# Reshaping an antibody interface with SERP0741

The target is SERP0741, an uncharacterized N-acetyltransferase from Staphylococcus epidermidis.

Target sequence: MGEVKHLQINYKTDELFADFREFGNKNLYMIEELKGQMIDASSDSPFYGIFVGNKLVARMALLDKGEVEETYFPNSNYYILLWKLEVLDTYQRRGYAKQLLNFAKENKKPIKAIARNNSKAFFLTQGFKDVATKNPEGHDILIWNP

Starting antibody Fv: VH: QVQLQESGPGLVKPSETLSLTCTVSGFSISGNFWHWVRQAPGKGLEWLGVINSKGQTNYNTPFTSRLTISVDTSKNQFSLKLSSVTAADTAVYYCARQSQFALEHWGQGTLVTVSS VL: EIVLTQSPDFQSVTPKEKVTITCRASQSVGISLHWYQQKPDQSPKLLIKHIKFLASGIPSRFSGSGSGTDFTLTINSLEAEDAATYYCQQSIGYPWTFGQGTKLEIK

Co-folded model of the target and the binder:
Amino acid sequence: MGEVKHLQINYKTDELFADFREFGNKNLYMIEELKGQMIDASSDSPFYGIFVGNKLVARMALLDKGEVEETYFPNSNYYILLWKLEVLDTYQRRGYAKQLLNFAKENKKPIKAIARNNSKAFFLTQGFKDVATKNPEGHDILIWNP
Amino acid sequence: QVQLQESGPGLVKPSETLSLTCTVSGFSISGNFWHWVRQAPGKGLEWLGVINSKGQTNYNTPFTSRLTISVDTSKNQFSLKLSSVTAADTAVYYCARQSQFALEHWGQGTLVTVSS
Amino acid sequence: EIVLTQSPDFQSVTPKEKVTITCRASQSVGISLHWYQQKPDQSPKLLIKHIKFLASGIPSRFSGSGSGTDFTLTINSLEAEDAATYYCQQSIGYPWTFGQGTKLEIK
């Protein structure tokens, strides 16, 4: 079982992301958009992943947010945005998503998760609550409090 | 390239207010956490407090009555005021940016001496 | 307040030797334990975050380990340029706190 690794924002990461539903240049485009707002250096990357051998089999993005999420965390001035959680189809059901999510939970901060279509049920099994709301891109929003 | 630079008077008289500004370049101050840390000569690092771009703060306990951290997003700056200073407040003061849960970027630091 | 206690306070070390610095937290800090290096007359520099992730540009001779309350910074083959003071720091809760520091000198 691989350990959680911090991924850099570079062409190697783009290649590693090629097997995921969001492909290379799209992922780098989204990363470049994030750089315009919050990410500056390779240690600044929001991406974390798990390898089996040299293959990236699971990944997620985490951002620490220094503002109030008034809708879901009105009494906290700190929360984590979690998005792009994905495990490659042939590697699902082996605990990789749980391992990534446990890493995120160990920060002991409120988590706002942006769930892609087939991942909502997983978040519910992990103690997240469905707030019955979608983000502007149509993805479900789920929350977790430590 | 993110750069942080502290500025302000290097000498402050006892009982007066120490005032410093951190100017951020190469990155927007919005959406991030901004910290002040100090280090008395020959001593360790002491965390003072943090502010987000909306002006919400958390201060280290001994400083809650004397410390004010503020942000000016239009100038891409954040500031520190420490009132009623004594010789014990003589230190190098650092501003720092929190990125991915840690203090990734630090200013060069500025020595502030509290002396008559 | 979470107190971080480092050991040793000071160590004089021969180049090429393995160096181990410990950090003990007064209560669990989860993965929110970070290490900084500070050379004389310089700002602190982030060395390791989340126990084990090397910051950008940090040589692979540095590694971090531990969990919960007990953490270790290891320099596998000390270089002369590693003479510095090392600090652990927790970000699990406010106020954030640093360890008292460990000063490494070259023999």

Numbering is sequential along each chain. Antibody residues are marked heavy-chain or light-chain, and all others belong to the target. Every structure and outcome here is computed, and none is measured.

The site spreads over loops, strands and a helix. CDR-H3 reaches Asp44, Tyr48, Asp64 and Ile80, while CDR-H1 and CDR-H2 meet the loop from Lys65 to Val68. The light chain covers Glu3 to His6, the helix bearing Phe103, Glu106 and Asn107, and the adjoining Lys108 and Lys109. The starting design serves as the current lead until a variant displaces it.

## Variant 1

Heavy-chain Phe33 rests on Lys65, Gly66 and Tyr78. Heavy-chain Phe101 lies against Asp64, Ile80 and Asn107, its backbone hydrogen-bonded to Asp64. What happens when heavy-chain F33L and F101M remove both rings?

Result: The calculation has no real preference, so the lead stays. The leucine keeps Gly66 and Tyr78, while the methionine retains the backbone bond and meets Tyr78, Asn107 and Lys109. Other hydrophobic side chains seem able to stand in.

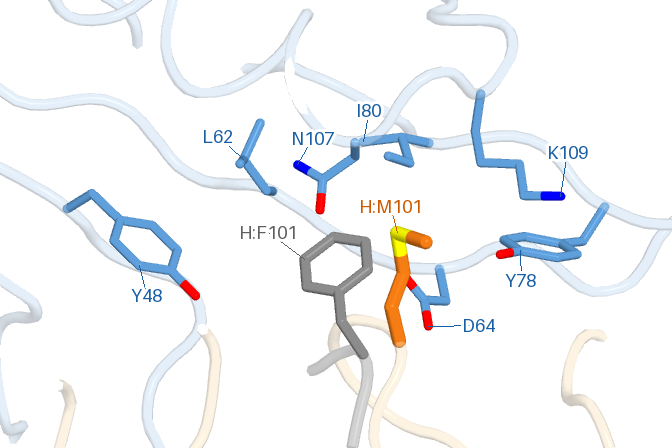
Heavy-chain F101M near Asp64, Tyr78 and Asn107, with the old side chain gray, the new one orange and target residues blue. The close-ups each come from a single predicted structure, whose polar contacts are dashed; a bond that most other predictions lack is treated as absent in the text.

## Variant 2

Heavy-chain Asn32 has no stable partner, and heavy-chain Gln98 hydrogen-bonds to Asp64 and Tyr78. How do heavy-chain N32H and Q98E fare alongside heavy-chain F101M?

Result: They are strongly disfavored, and the antibody cannot be placed reliably on the target. A new negative charge beside Asp64 is a plausible cause, though the histidine may also contribute.

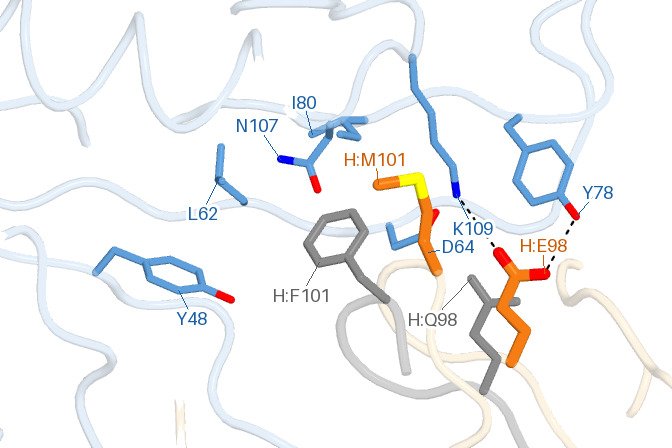
Heavy-chain F101M and Q98E with Asp64, Tyr78 and Ile80.

## Variant 3

Light-chain His50 leans on Phe103 and hydrogen-bonds to Asn107. What if light-chain H50V accompanies heavy-chain F101N, which replaces the ring beside Ile80?

Result: The calculation heavily disfavors the pair. The asparagine only grazes Asp44, Tyr48 and Asp64, and the valine hardly reaches Tyr48 and Phe103. Both side chains are probably too small to fill the vacated space.

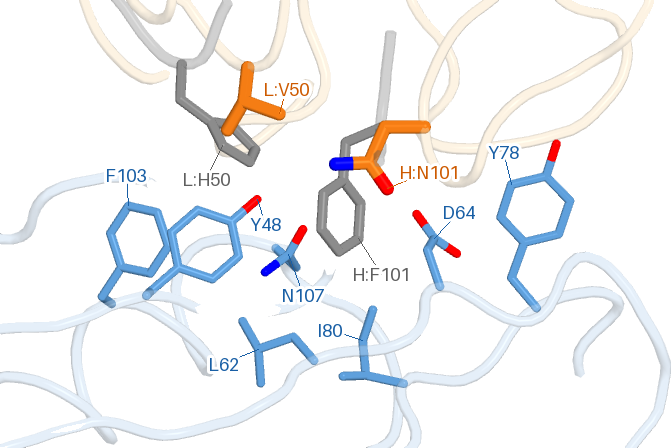
Heavy-chain F101N and light-chain H50V with Asp64, Ile80, Phe103 and Asn107.

## Variant 4

Heavy-chain Glu104 hydrogen-bonds to Ser43. Light-chain Ile92 touches Lys108 and bonds through its backbone to Lys109. What comes of heavy-chain F101M and E104G with light-chain I92A?

Result: The variant is neither favored nor disfavored. The glycine gives up Ser43, but the methionine still covers Asp64 and Ile80, and the alanine keeps both lysines. The isoleucine's bulk looks dispensable.

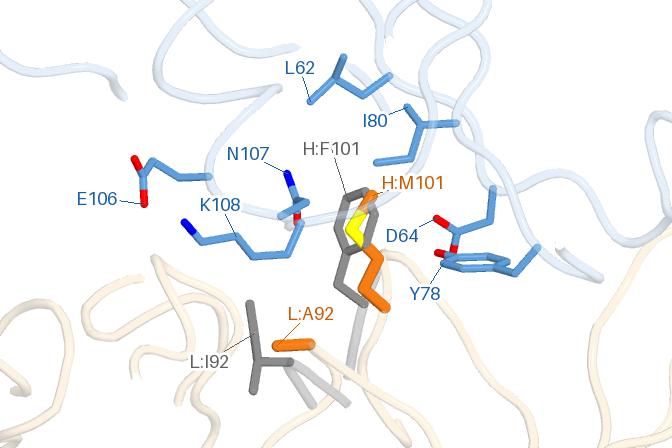
Heavy-chain F101M and light-chain I92A with Asp64, Ile80 and Lys108.

## Variant 5

Light-chain Lys52 forms a salt bridge with Glu3. What does light-chain K52S do when combined with heavy-chain F33L and F101M?

Result: This combination is disfavored. The serine finds no partner, and the methionine holds only Tyr78. Since the light-chain swap is the sole difference from variant 1, the lysine matters in this setting, probably through its salt bridge.

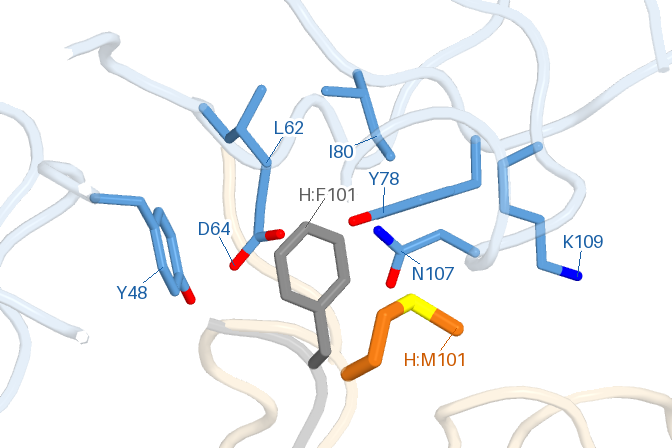
Heavy-chain F101M with Asp64, Tyr78 and Ile80.

## Variant 6

Heavy-chain Gln100 lies along Asp44 and Ser45, hydrogen-bonding to Tyr48 and the backbones of Ser45 and Leu62. What follows from heavy-chain Q100M and N32I, plus light-chain I92W beside Lys108?

Result: The calculation disfavors them by a wide margin. The methionine settles against Leu62, Asp64 and Ile80, the antibody shifts, and heavy-chain Phe27 leaves Gln37 to Ile39. Lost polar bonds or the tryptophan's bulk could drive that movement.

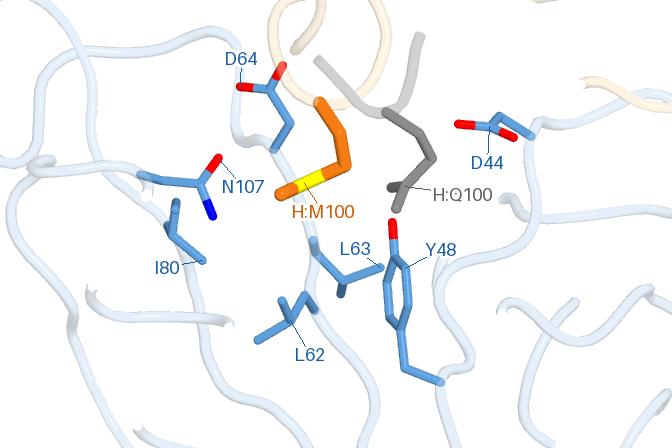
Heavy-chain Q100M with Asp44, Tyr48, Leu62 and Asp64.

## Variant 7

Heavy-chain Asn58 just brushes Asn77. How does heavy-chain N58F fare with light-chain K52S and I92A, which face Glu3 and Lys108?

Result: It comes out about level with the current lead, still the starting design. The phenylalanine rests on Glu67, Val68 and Asn77, and the alanine's backbone bonds to Tyr78. These gains may offset the missing Glu3 bridge.

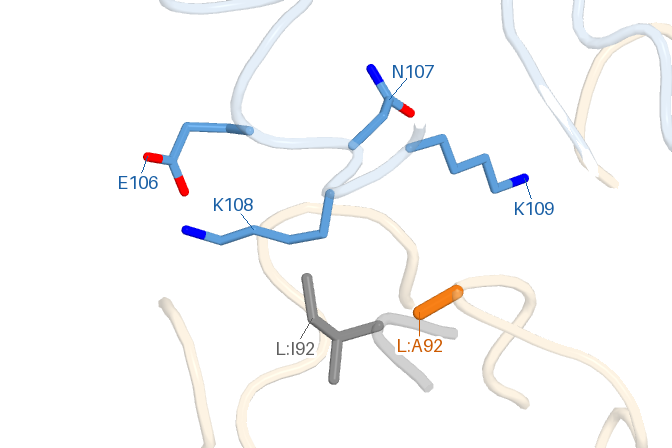
Light-chain I92A with Asn107, Lys108 and Lys109.

## Variant 8

Light-chain Ser91 makes only glancing contact with Lys109. What about light-chain S91N and I92A, together with heavy-chain N58Y beside Asn77?

Result: The calculation favors this variant, which becomes the current lead with all three swaps. The tyrosine skims Asn77, the asparagine Lys109, and the alanine Tyr78, Asn107 and Lys108. Such faint contacts do not explain the gain.

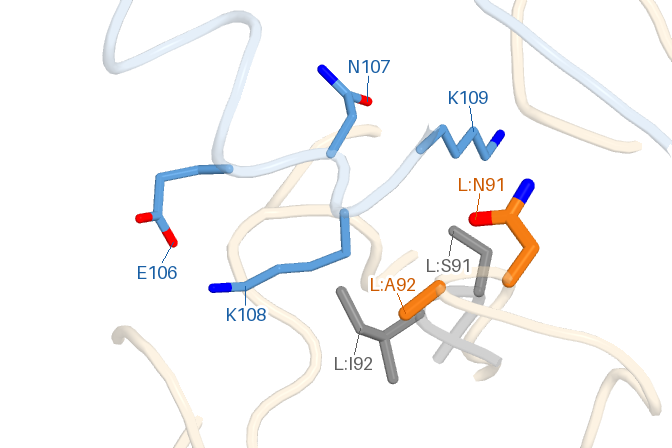
Light-chain I92A and S91N with Asn107, Lys108 and Lys109.

## Variant 9

In the new lead, heavy-chain Thr57 has no lasting contact, heavy-chain Gln98 bonds to Asp64, and light-chain Ser32 bonds to the Asn107 backbone. What do heavy-chain T57S and Q98E do with light-chain S32N?

Result: They are sharply disfavored. The glutamate sits close to Asp64, and the asparagine bonds to the Glu106 backbone instead. Repulsion between carboxylates would fit both this outcome and variant 2.

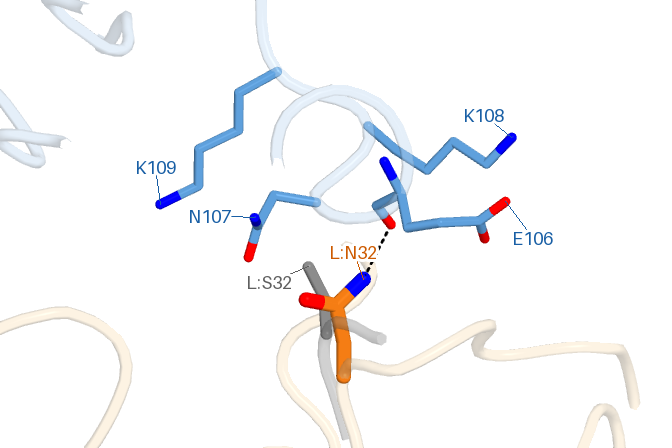
Light-chain S32N with Glu106, Asn107 and Lys108.

## Variant 10

Heavy-chain Tyr58 scarcely reaches Asn77. What if heavy-chain Y58N restores the original residue while light-chain S32N replaces the serine bonded to Asn107?

Result: The calculation disfavors the pair. Light-chain Asn32 keeps the Asn107 bond and adds Lys109, but heavy-chain Lys54 loses its salt bridge to Glu67 and heavy-chain Gln98 releases Asp64. Those losses may outweigh the local gain, and either swap could be responsible.

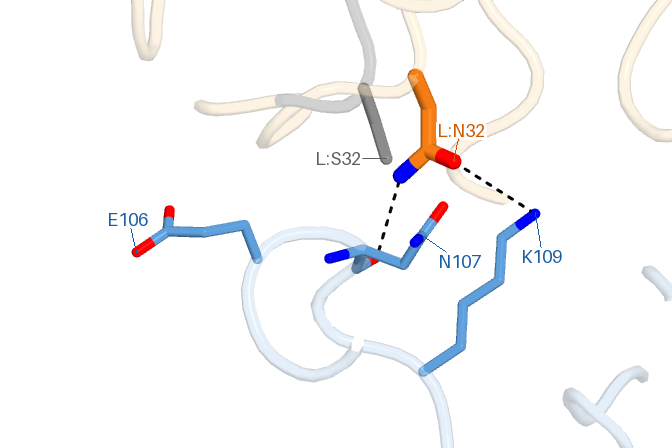
Light-chain S32N with Glu106, Asn107 and Lys109.

## Variant 11

Heavy-chain Gln56 touches Val68 and bonds to its backbone. Light-chain Ile31 lies across Phe103, Glu106 and Asn107, while light-chain Asn91 grazes Lys109. How does the site take heavy-chain Q56M with light-chain I31N and N91E?

Result: The set is strongly disfavored. The methionine contacts Glu67 and Val68, the asparagine covers less of the helix, and the glutamate bridges to Lys109 but approaches Asp64. Reduced hydrophobic contact and charge repulsion are both possible costs.

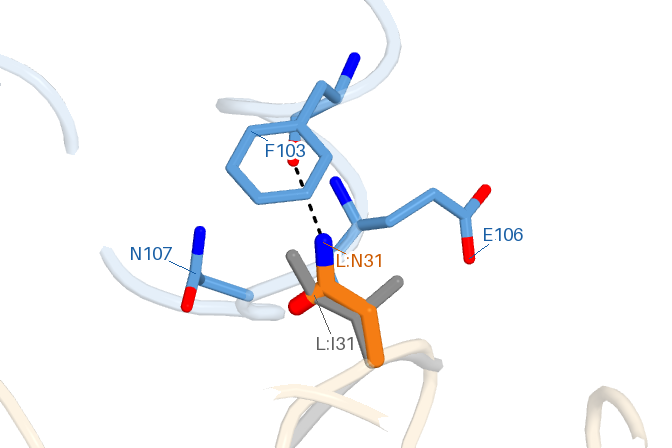
Light-chain I31N with Phe103, Glu106 and Asn107.

## Variant 12

Heavy-chain Ser99 bonds to Asp44, heavy-chain Gln100 contacts Asp44, Leu63 and Asp64, and light-chain Lys49 bonds to the Ser43 backbone. What changes with heavy-chain S99N and Q100H plus light-chain K49R?

Result: The calculation is essentially indifferent. The asparagine bonds to Ser43, and the histidine lines Asp44 to Pro46. The arginine gains a salt bridge to Asp44 as heavy-chain Arg97 loses its own, suggesting an even trade.

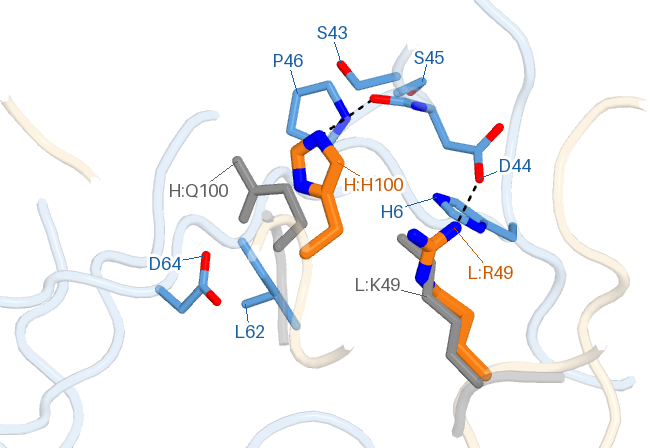
Heavy-chain Q100H and light-chain K49R with His6, Asp44 and Pro46.

## Variant 13

Heavy-chain Asn32 remains unpartnered, heavy-chain Phe101 sits on Asp64 and Ile80, and light-chain Asn91 is near Lys109. Where do heavy-chain N32H and F101M with light-chain N91A leave the design?

Result: It is heavily disfavored. The histidine brushes Met38 and Gly66, and the methionine keeps Ile80, but light-chain Ser32 and His50 lose their bonds to Asn107. The histidine, shared with variant 2, is a suspect, though it is never isolated.

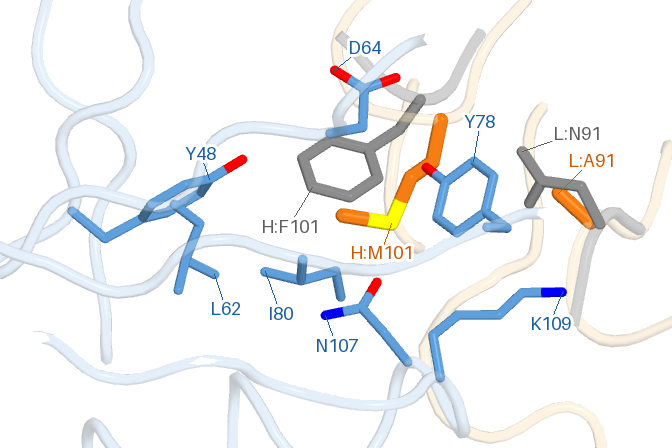
Heavy-chain F101M and light-chain N91A with Asp64, Ile80 and Lys109.

## Variant 14

Heavy-chain Glu104 bonds to Ser43 near the like charges of Asp40 and Asp44, and light-chain His50 bonds to Asn107. What happens with heavy-chain E104R and light-chain H50T and N91D?

Result: Neither variant nor lead is clearly favored. The arginine keeps Ser43, the threonine meets Phe103, and the aspartate bridges to Lys109. Losing the bond to Asn107 and heavy-chain Lys54's bridge to Glu67 may cancel any benefit.

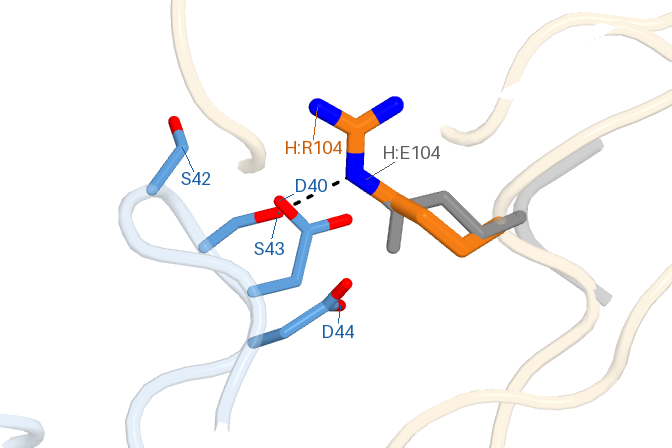
Heavy-chain E104R with Asp40, Ser43 and Asp44.

## Variant 15

Light-chain Val29 lightly touches Glu106 and Lys108. How does light-chain V29Y fare with light-chain H50S, which replaces the histidine bonded to Asn107?

Result: The pair is disfavored by the calculation. The tyrosine merely skims Asn107 and Lys108, the serine makes no stable contact, and light-chain Ser32 also releases Asn107. A looser hold on the helix is the likely cost.

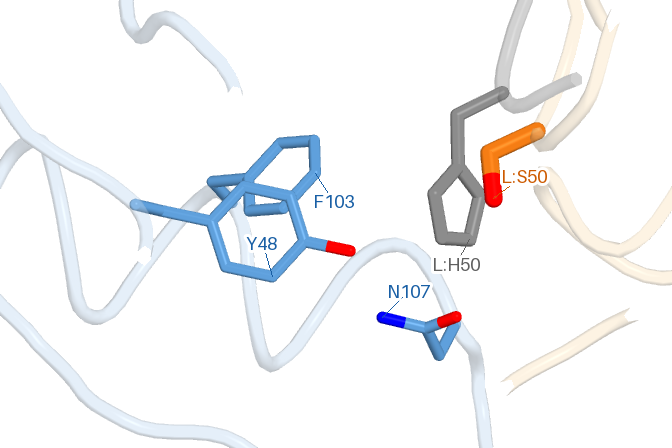
Light-chain H50S with Tyr48, Phe103 and Asn107.

## Variant 16

Light-chain Tyr94 rests on Asn77 and Tyr78, while heavy-chain Asn32 has no regular partner. What do light-chain Y94F and heavy-chain N32Y bring?

Result: They are slightly favored, and both enter the current lead. The phenylalanine keeps Asn77, and the new tyrosine grazes Gln37. The benefit may be indirect, since heavy-chain Phe33 and Gln98 regain Tyr78 and light-chain Ser32 bonds to Lys109.

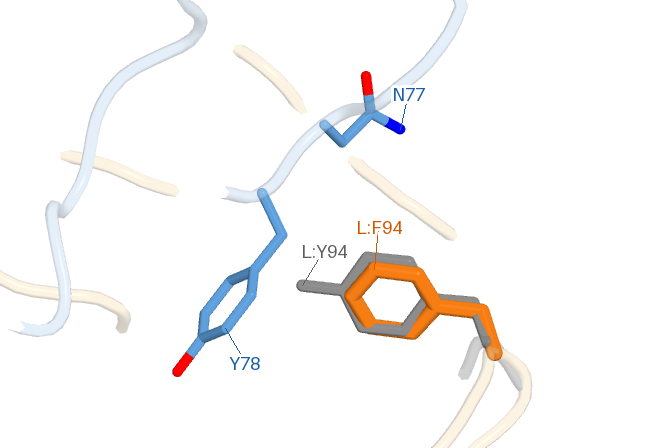
Light-chain Y94F with Asn77 and Tyr78.

## Variant 17

Light-chain Val29 and Gly30 both make marginal contact with Glu106 and Lys108. What if light-chain V29Q and G30N put amides there?

Result: The calculation strongly disfavors them and yields no trustworthy arrangement, so contacts offer no explanation. Glycine permits unusual backbone angles and tight approaches, and replacing it might disturb CDR-L1.

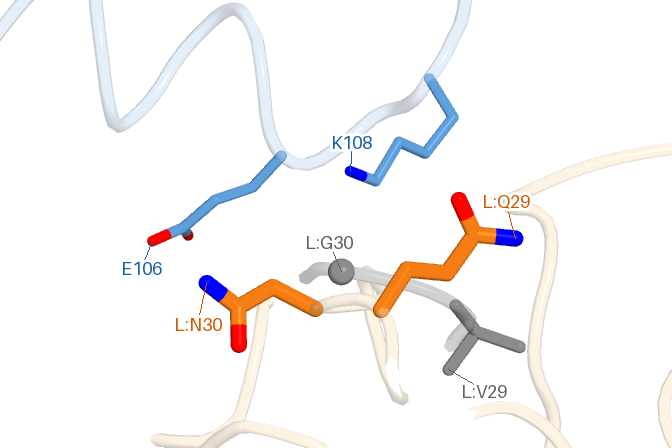
Light-chain G30N and V29Q with Glu106 and Lys108.

## Variant 18

Heavy-chain Phe33 covers Lys65, Gly66 and Tyr78, heavy-chain Gln100 touches Asp44, and heavy-chain Glu104 bonds to Ser43 near Asp40. How do heavy-chain F33V, Q100R and E104Q compare?

Result: Favored by a small margin, this variant becomes the current lead. The arginine lies on Asp44 and Pro46 and bonds to the Asp44 backbone, while light-chain Lys49 gains a salt bridge to Asp44. The valine keeps only Gly66, and the new glutamine has no firm contact. A more positive CDR-H3 plausibly suits this acidic stretch.

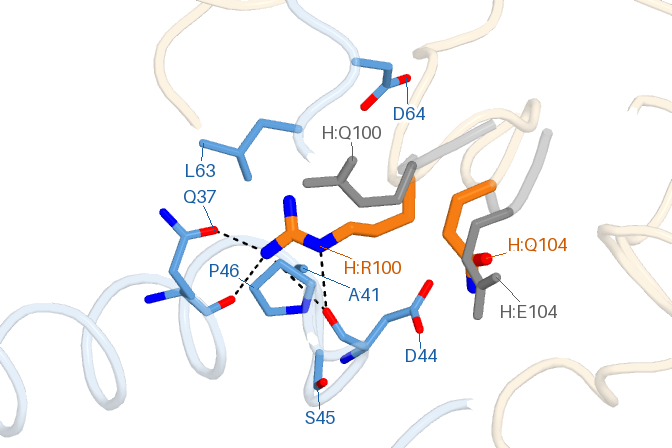
Heavy-chain Q100R and E104Q with Asp44, Ser45 and Pro46.

## What the target wants

Variant 18 is the best overall, strongly favored over the start and with a confidently predicted interface. It carries heavy-chain N32Y, F33V, N58Y, Q100R and E104Q, and light-chain S91N, I92A and Y94F. These swaps arrive in groups, so none earns individual credit.

Final sequences: VH: QVQLQESGPGLVKPSETLSLTCTVSGFSISGYVWHWVRQAPGKGLEWLGVINSKGQTYYNTPFTSRLTISVDTSKNQFSLKLSSVTAADTAVYYCARQSRFALQHWGQGTLVTVSS VL: EIVLTQSPDFQSVTPKEKVTITCRASQSVGISLHWYQQKPDQSPKLLIKHIKFLASGIPSRFSGSGSGTDFTLTINSLEAEDAATYYCQQNAGFPWTFGQGTKLEIK

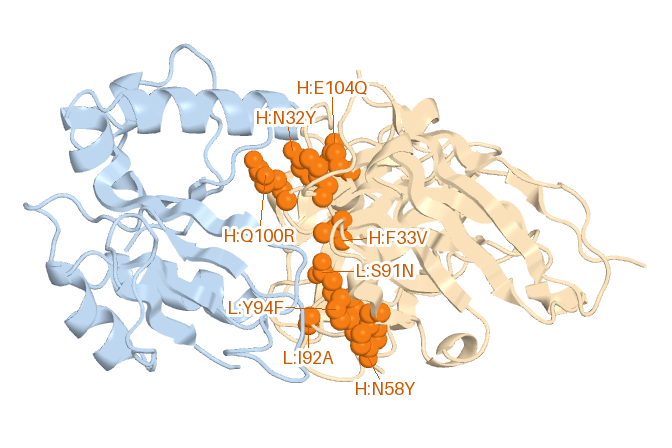
The final complex, with the target pale blue, the antibody pale orange and side chains that differ from the start as orange spheres.

Around Asp64 and Ile80, the predictions favor a neutral hydrogen-bonding group, heavy-chain Gln98, and a large hydrophobic one, heavy-chain Phe101, for which methionine sometimes substitutes. Along the helix, they favor hydrophobic light-chain Ile31 and Phe53 against Phe103, with light-chain Ser32 and His50 bonding to Asn107. Small light-chain Ala92 suffices beside Lys108, and aromatic light-chain Phe94 covers Asn77 and Tyr78.

The preferred design meets the acidic residues with positive ones: heavy-chain Lys54 at Glu67, light-chain Lys52 at Glu3, and light-chain Lys49 and heavy-chain Arg100 at Asp44.

Although the evidence comes from combined swaps, the predictions argue against glutamate at heavy-chain 98, histidine at heavy-chain 32, small polar residues at heavy-chain 101 or light-chain 31, and valine or serine at light-chain 50. They also favor leaving light-chain Val29 and Gly30 alone, however faint their contacts appear.